A binder at this site on the HPt domain-containing protein faced a mixed chemical problem. The target's helices placed nonpolar side chains, which favor burial, close to glutamates and lysines, which are costly to remove from water without a polar partner.

Target sequence: MSDEFIKIATEEINEEISELDKLLSTCQNDANIFSSADKFQQHTHKIKGLSPMMGKEELDSFSAILDSLLKKMIGGMTINGIFNDMRDSVSLMKQSMSEPDCDLAEIKSRISKSLNNLK

Starting nanobody (VHH): EVQLVESGGGLVQPGGSLRLSCAASGFTFVEIYAAWFRQAPGKEREGVSGIFLFRGRTYYADSVKGRFTISSDNAKNTVYLQMNSLRPEDTAVYYCARVYYDDDDDRPSTVPEYWGKGTLVTVSS

Predicted complex (target, then binder):
């Protein structure tokens, strides 16, 4: 892949994370997350699509799990503590783009447990 | 099944223009990225231009900047390459490549890349 391709794809991912951050800034509780789940999902699905093109395996797997949870919330499921989980998720996504040793395992585990409990 | 149909190639004089089209059909996936590549006889395939479809960002090889323009029409599932001020060195088979992902995939996925069969552009007096 060319350097220009990699640069643009990285900018695209960072823009989607920035949009998540902006959405989150309009939320103050779990109910605000539920009411905006479709808007959050619009960005997580793009991050899921772009991440494999960059070889960002951890971000790819994390964004896919988060995207799945958001789809369930669009379908009417509610999750206690989702505001804090979304805040932590967005913060760690941002960190993962600049820190090569950023560990997403803990947040992935929290989101996965929430997703499994909805089954 | 995804089908890519390239068109618009042909014979043109130096300084002329052509518009290449790459129409896609039969897909249920989210389109991420499309690009044009070219291969002159006896040479390696090289990237010409690309477009990221979420935000419409474009890039161009230095040899075509200012002369070629990539664009998309999402309603028609078609990507275009407008080629102006053509030169003999632009002579090549031009290929469309398009990248999709399956929006229903809840796990990390390989993002498949699809290629057209190519359309010949000849720039000659």
């Amino acid at each position: 892949m060319s350097d220009e391709f990699i640069k643009i794809a990285t900018e695209e991912i960072n823009e989607e994370i920035s949009e998540l951050d902006k959405l989150l800034s309009t939320c103050q509780n779990d109910a605000n997350i539920f009411s905006s789940a479709d808007k959050f999902q619009q960005h997580t699905h793009k991050i899921k699509g772009l991440s494999p093109m960059m070889g960002k395996e951890e971000l790819d797997s994390f964004s896919a799990i988060l995207d799945s949870l958001l789809k369930k919330m669009i379908g009417g499921m509610t999750i206690n503590g989702i505001f804090n989980d979304m805040r932590d998720s967005v913060s760690l996504m941002k960190q993962s783009m600049s820190e090569p040793d950023c560990d997403l395992a803990e947040i992935k585990s929290r989101i996965s447990k929430s997703l499994n409990n909805l089954k | 099944e995804v089908q890519l149909v390239e068109s618009g190639g042909g014979l043109v004089q130096p300084g002329g223009s052509l518009r290449l089209s790459c129409a896609a059909s039969g897909f249920t996936f989210v389109e991420i990225y499309a690009a044009w590549f070219r291969q002159a006889p006896g040479k390696e395939r090289e990237g010409v231009s690309g477009i990221f479809l979420f935000r419409g960002r474009t890039y161009y090889a230095d040899s075509v900047k200012g002369r070629f323009t990539i664009s998309s029409d999402n309603a028609k599932n078609t990507v275009y390459l407008q080629m102006n001020s053509l030169r003999p060195e632009d002579t090549a088979v031009y290929y469309c490549a398009r990248v999709y992902y399956d929006d229903d995939d809840d796990r990390p996925s390989t993002v498949p890349e699809y290629w057209g069969k190519g359309t010949l552009v000849t720039v000659s007096s």

All structures and effects on binding described here came from computation, not measurement. Residues are numbered sequentially along each chain, not by an antibody scheme. Mutated residues always belong to the binder, and the residues they contact belong to the target.

## Trial 1: Y33F + F52Y

Tyr33 in CDR1 lay against the target's Phe5 and Met53, and Phe52 in CDR2 against Phe5, Ile8 and Ala9. Predicted affinity decreased sharply, and no reliable pose emerged. Both rings survived, so removing one hydroxyl or adding another among nonpolar neighbors may have been costly.

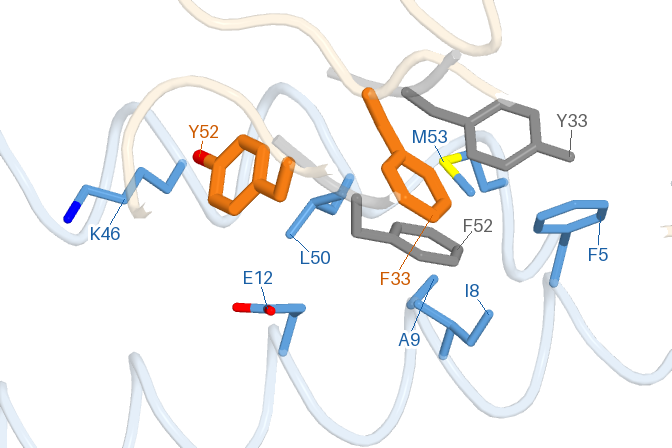
Y33F + F52Y, with old side chains gray, new ones orange and target residues blue, including Phe5, Ile8 and Met53. Only one of the repeated predictions is pictured each time, with dashes for its possible hydrogen bonds; only those that persist from model to model count as bonds in the text.

## Trial 2: I32F + Y101K

Ile32 in CDR1 touched Gly49 and Met53, while Tyr101 in CDR3 covered His45, Lys48 and Gly49 and hydrogen-bonded to His45. The pair was computed to be unfavorable. The new contacts were uncertain, but phenylalanine may have been too bulky, or lysine repelled by the target's Lys48.

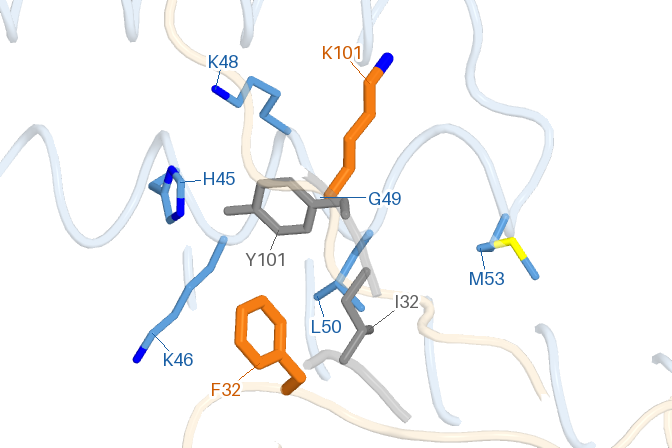
I32F + Y101K near target His45, Lys48, Gly49 and Met53.

## Trial 3: Y33K + Y101F

These mutations replaced the tyrosine on Phe5 and Met53 and the one bonded to His45. Predicted affinity decreased greatly, leaving no trustworthy model of the complex. Burying a lysine against nonpolar side chains was a plausible cause, though the two changes were not separated.

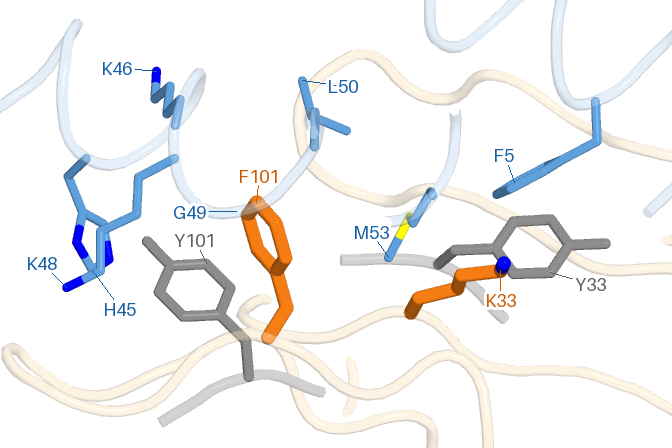
Y33K + Y101F with target Phe5, His45 and Met53.

## Trial 4: F54L + R55L

In CDR2, Phe54 rested on Lys46 and Leu50, and Arg55 lay along Glu12 and Glu15 while forming a salt bridge with Glu16. The double leucine was computed to be strongly unfavorable. Its placement was unresolved, but losing the broad ring, the charge or both probably mattered.

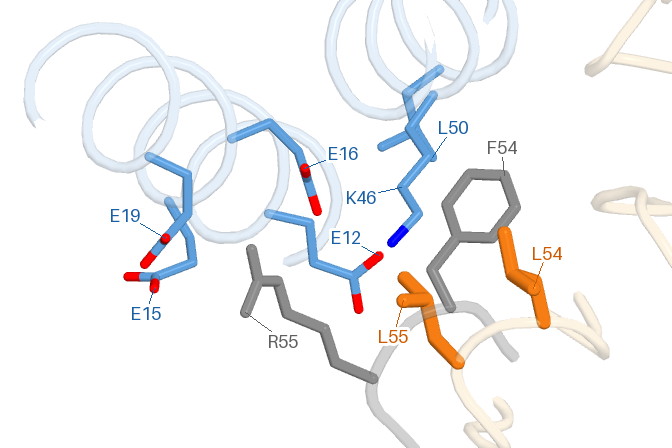
F54L + R55L beside target Glu12, Glu16, Lys46 and Leu50.

## Trial 5: F52L + S109K

Phe52 sat on Phe5, Ile8 and Ala9, whereas Ser109 in CDR3 only grazed Pro52 and Asp60. Predicted affinity decreased steeply, with no dependable pose. Leucine may have filled the nonpolar patch less well than a ring, although the lysine could also have contributed.

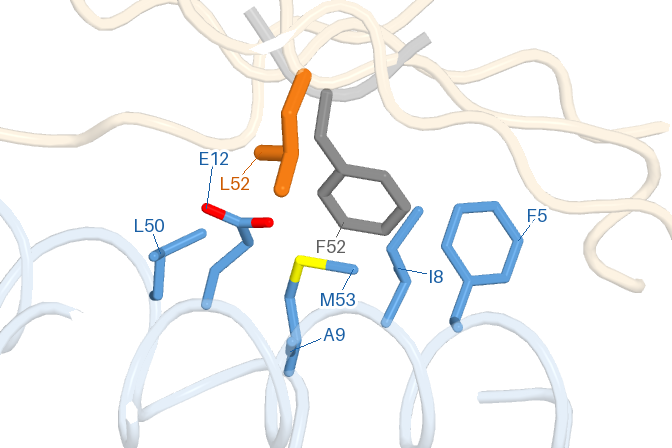
F52L against target Phe5, Ile8 and Ala9.

## Trial 6: V30S + I32R

In CDR1, Val30 touched His45, and Ile32 met Gly49 and Met53. A large decrease in predicted affinity followed, and the binder could not be placed with confidence. Both mutations put polar groups where hydrocarbon had packed, probably making burial more expensive.

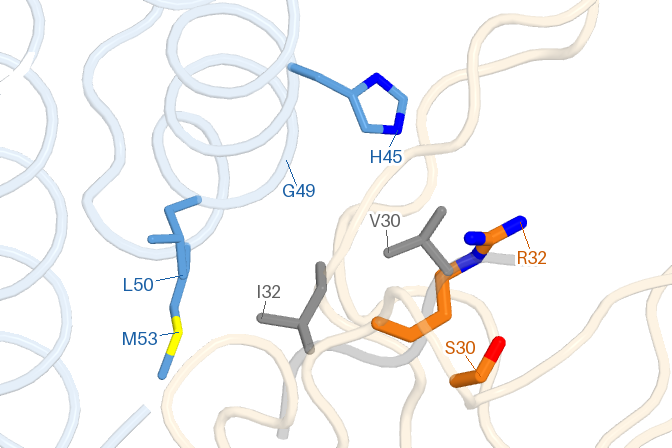
V30S + I32R near target His45, Gly49 and Met53.

## Trial 7: Y101S + R107L

Tyr101 spanned His45, Lys48 and Gly49, while Arg107, also in CDR3, merely brushed Ala64. This combination was computed to be unfavorable. No clear pose resulted, but serine was probably too small to replace the ring, and a cost from R107L could not be excluded.

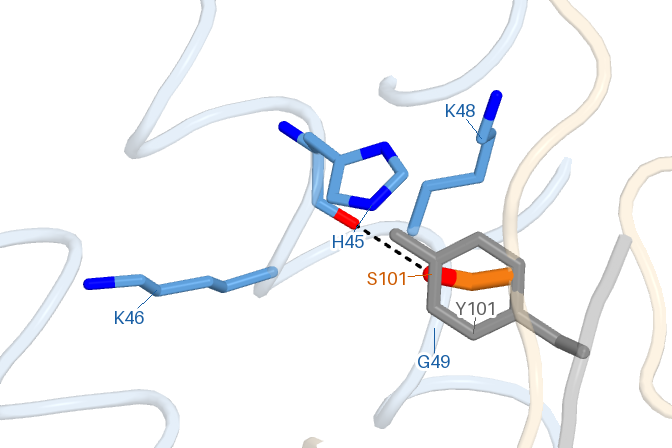
Y101S beside target His45, Lys48 and Gly49.

## Trial 8: I32N + Y59N

Ile32 contacted Gly49 and Met53, and Tyr59 in CDR2 leaned on Glu4 and Ile8. With asparagine at both positions, predicted affinity decreased sharply. The geometry was uncertain, but small polar amides seemed poor partners for methionine and isoleucine.

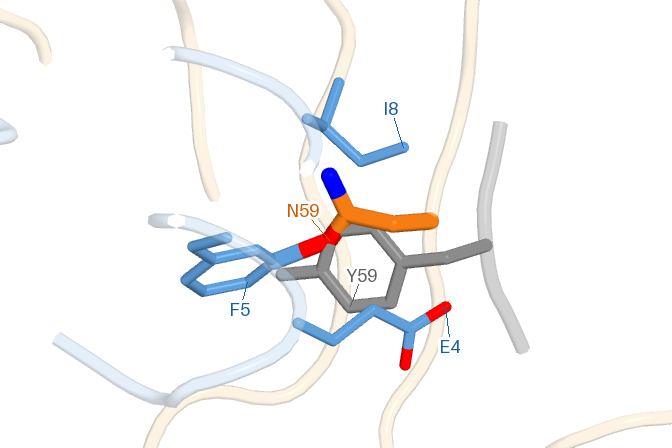
Y59N with target Glu4, Phe5 and Ile8.

## Trial 9: Y59I

Here Tyr59, on Glu4 and Ile8, changed alone. Predicted affinity increased, and this variant replaced the starting design as the running best. Ile59 kept both neighbors and also reached Phe5, suggesting that a branched hydrocarbon fitted this part of the helix better than the phenol ring.

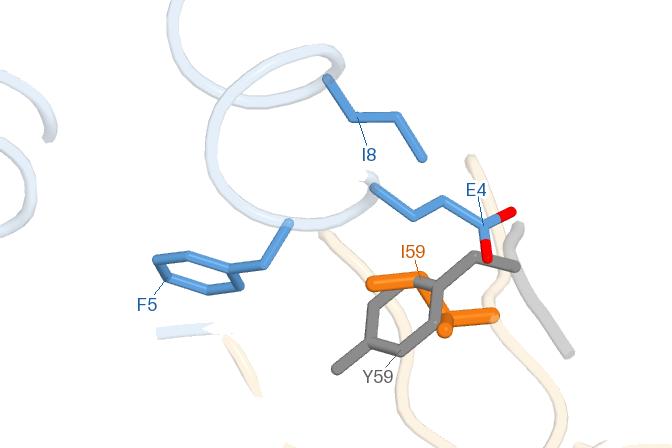
Y59I against target Glu4, Phe5 and Ile8.

## Trial 10: F54Y + R55G

In the running best, Phe54 lay on Lys46 and Leu50, while Arg55 touched Glu12 and paired with Glu15 and Glu16. The mutations were computed to be highly unfavorable and gave no reliable pose. Glycine's lack of charge and greater flexibility could explain this, as could a new hydroxyl near the target's Leu50.

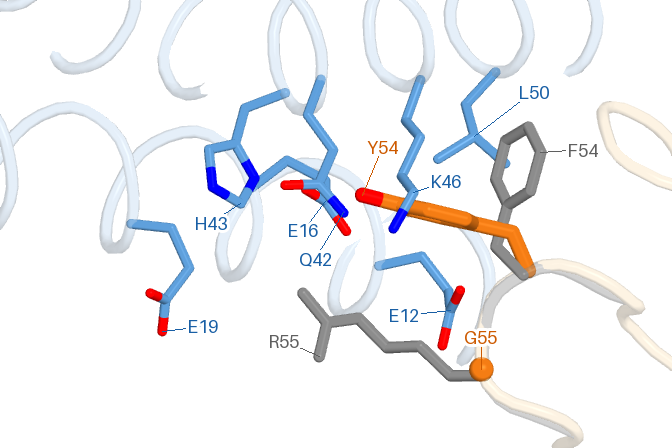
F54Y + R55G laid onto the earlier design's pose, near target Glu12, Glu16, Lys46 and Leu50.

## Trial 11: I59Y + S109G

Ile59 contacted Glu4, Phe5 and Ile8, and Ser109 skimmed Pro52 and Asp60. Predicted affinity decreased greatly, and the new contacts could not be assigned. Restoring tyrosine presumably surrendered the earlier gain, while glycine may have loosened CDR3.

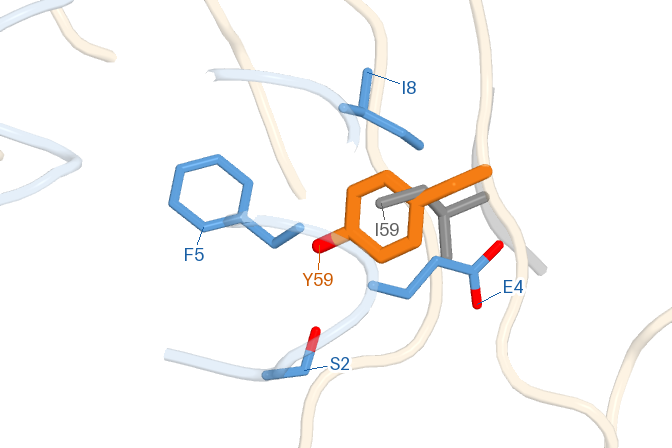
I59Y near target Glu4, Phe5 and Ile8.

## Trial 12: R57K + D103E

Arg57 in CDR2 rested on Ile8 and formed salt bridges with Glu11, Glu12 and Glu15. Asp103 in CDR3 bonded to His45 and Lys71, close to the like-charged Asp67. The pair was computed to be strongly unfavorable, with no settled pose. Both charges were preserved, so side-chain shape or reach probably mattered.

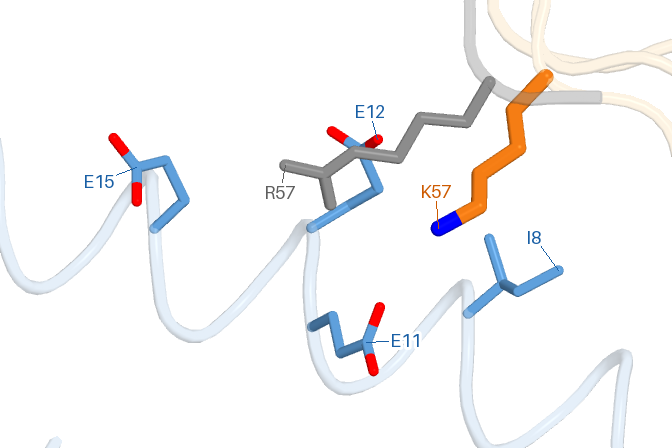
R57K among target Ile8, Glu11, Glu12 and Glu15.

## Trial 13: Y33H + R57K

Tyr33 covered Phe5 and Met53, and Arg57 engaged Ile8 and the glutamate cluster. Predicted affinity decreased steeply, and the pose was again doubtful. Histidine may have offered too little nonpolar surface, or lysine may have failed to span the carboxylates as arginine's broad guanidinium group did.

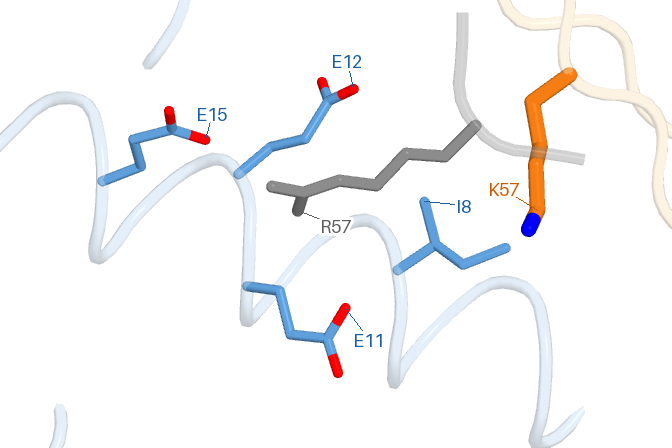
R57K facing target Glu11, Glu12 and Glu15.

## Trial 14: V111L

Val111 in CDR3 sat against the target's Pro52. Predicted affinity was essentially unchanged, so the running best kept valine. Leu111 reached Met53 as well as Pro52. Elsewhere, the binder's Arg55 gained a salt bridge to Glu12 and its Arg57 lost one to Glu15, so gains and losses may have balanced.

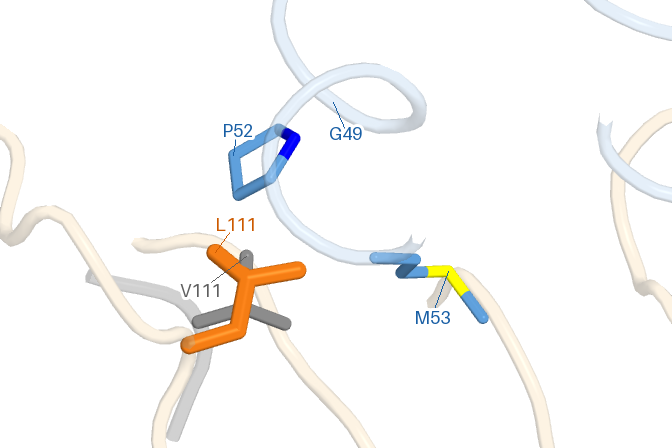
V111L beside target Gly49, Pro52 and Met53.

## Trial 15: R57K + T58D

Arg57 bridged the glutamates, while its neighbor Thr58 scarcely reached Glu4 and Ile8. This change was computed to be very unfavorable and yielded no credible pose. Aspartate may have been repelled by the acidic surface. Every variant containing R57K had fared badly, which cast suspicion on it without isolating it.

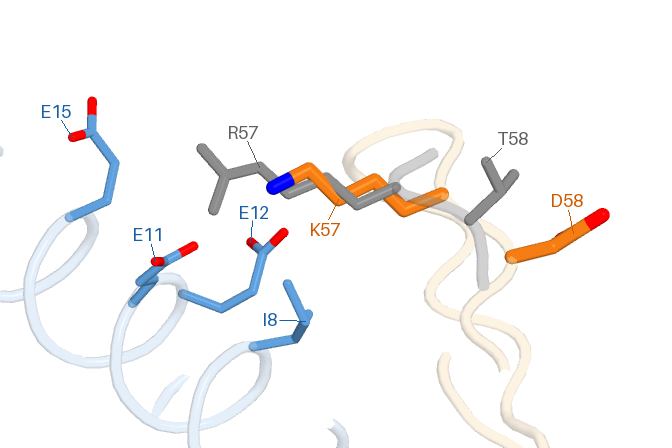
R57K + T58D with target Ile8, Glu11, Glu12 and Glu15.

## Trial 16: T58A + Y101F

Thr58 made only glancing contact with Glu4 and Ile8. In the running best, Tyr101 lay on Lys48 and Gly49 and hydrogen-bonded to Lys48. The pair was computed to be favorable, and both mutations joined Y59I in the running best.

Phe101 covered His45, Lys48 and Gly49, Ala58 had no lasting contact, and the binder's Ile59 exchanged Ile8 for Met1. Neither mutation could take sole credit, but the hydroxyl at position 101 appeared dispensable, making Y33K the likelier problem in trial 3.

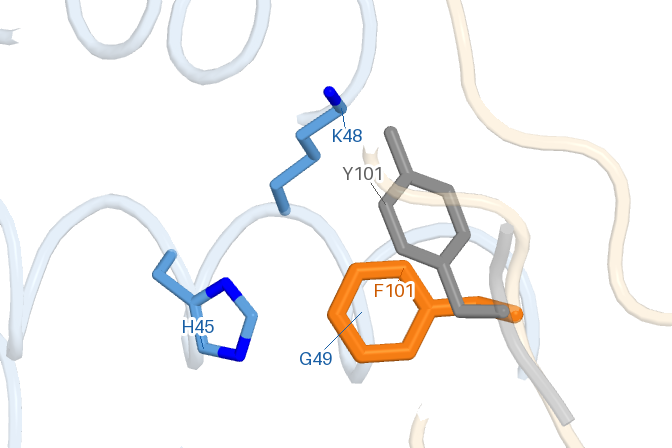
Y101F against target His45, Lys48 and Gly49.

## Trial 17: E31L + V111L

Glu31 in CDR1 had no persistent target partner, and Val111 touched Pro52. Predicted affinity increased, and both mutations were carried forward. Leu111 again added Met53, Leu31 made no stable contact, and the binder's Ile32 lost touch with Gly49. Since V111L alone had been neutral, the gain may have depended on E31L or on the mutations from trial 16. The contacts did not explain it.

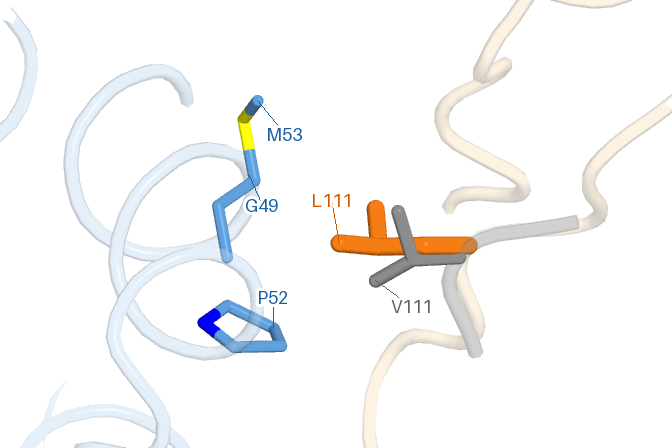
V111L near target Gly49, Pro52 and Met53.

## What this target wanted

The overall best design carried E31L + T58A + Y59I + Y101F + V111L. Its predicted affinity was far higher than at the start, and its interface was modelled with confidence.

Final sequence: EVQLVESGGGLVQPGGSLRLSCAASGFTFVLIYAAWFRQAPGKEREGVSGIFLFRGRAIYADSVKGRFTISSDNAKNTVYLQMNSLRPEDTAVYYCARVYFDDDDDRPSTLPEYWGKGTLVTVSS

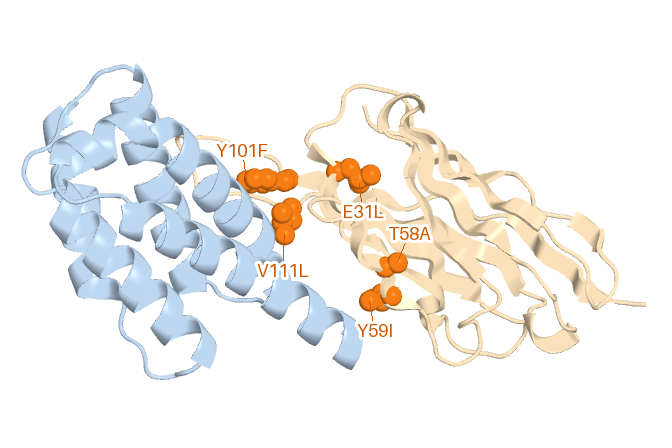
The final complex, with the target pale blue, the binder pale orange and side chains that differ from the start as orange spheres.

The predictions favored a nonpolar center, with the binder's Ile32 and aromatic Tyr33, Phe52 and Phe54 covering the target patch around Phe5, Ile8, Leu50 and Met53. Beside it, they favored keeping Arg55 and Arg57 against the target's glutamates, and Asp103 against His45, Lys48 and Lys71. The binder's Asp105 also paired with Lys71 in the final model. Isoleucine was preferred to tyrosine at binder position 59, an aromatic ring suited 101, and either valine or leucine fitted 111.

The predictions argued against charged or small polar residues at the nonpolar positions, replacing the CDR2 arginines, and adding acid near the glutamates. These warnings all rested on paired mutations, so they were less certain for any single position, but even conservative pairs carried large predicted costs.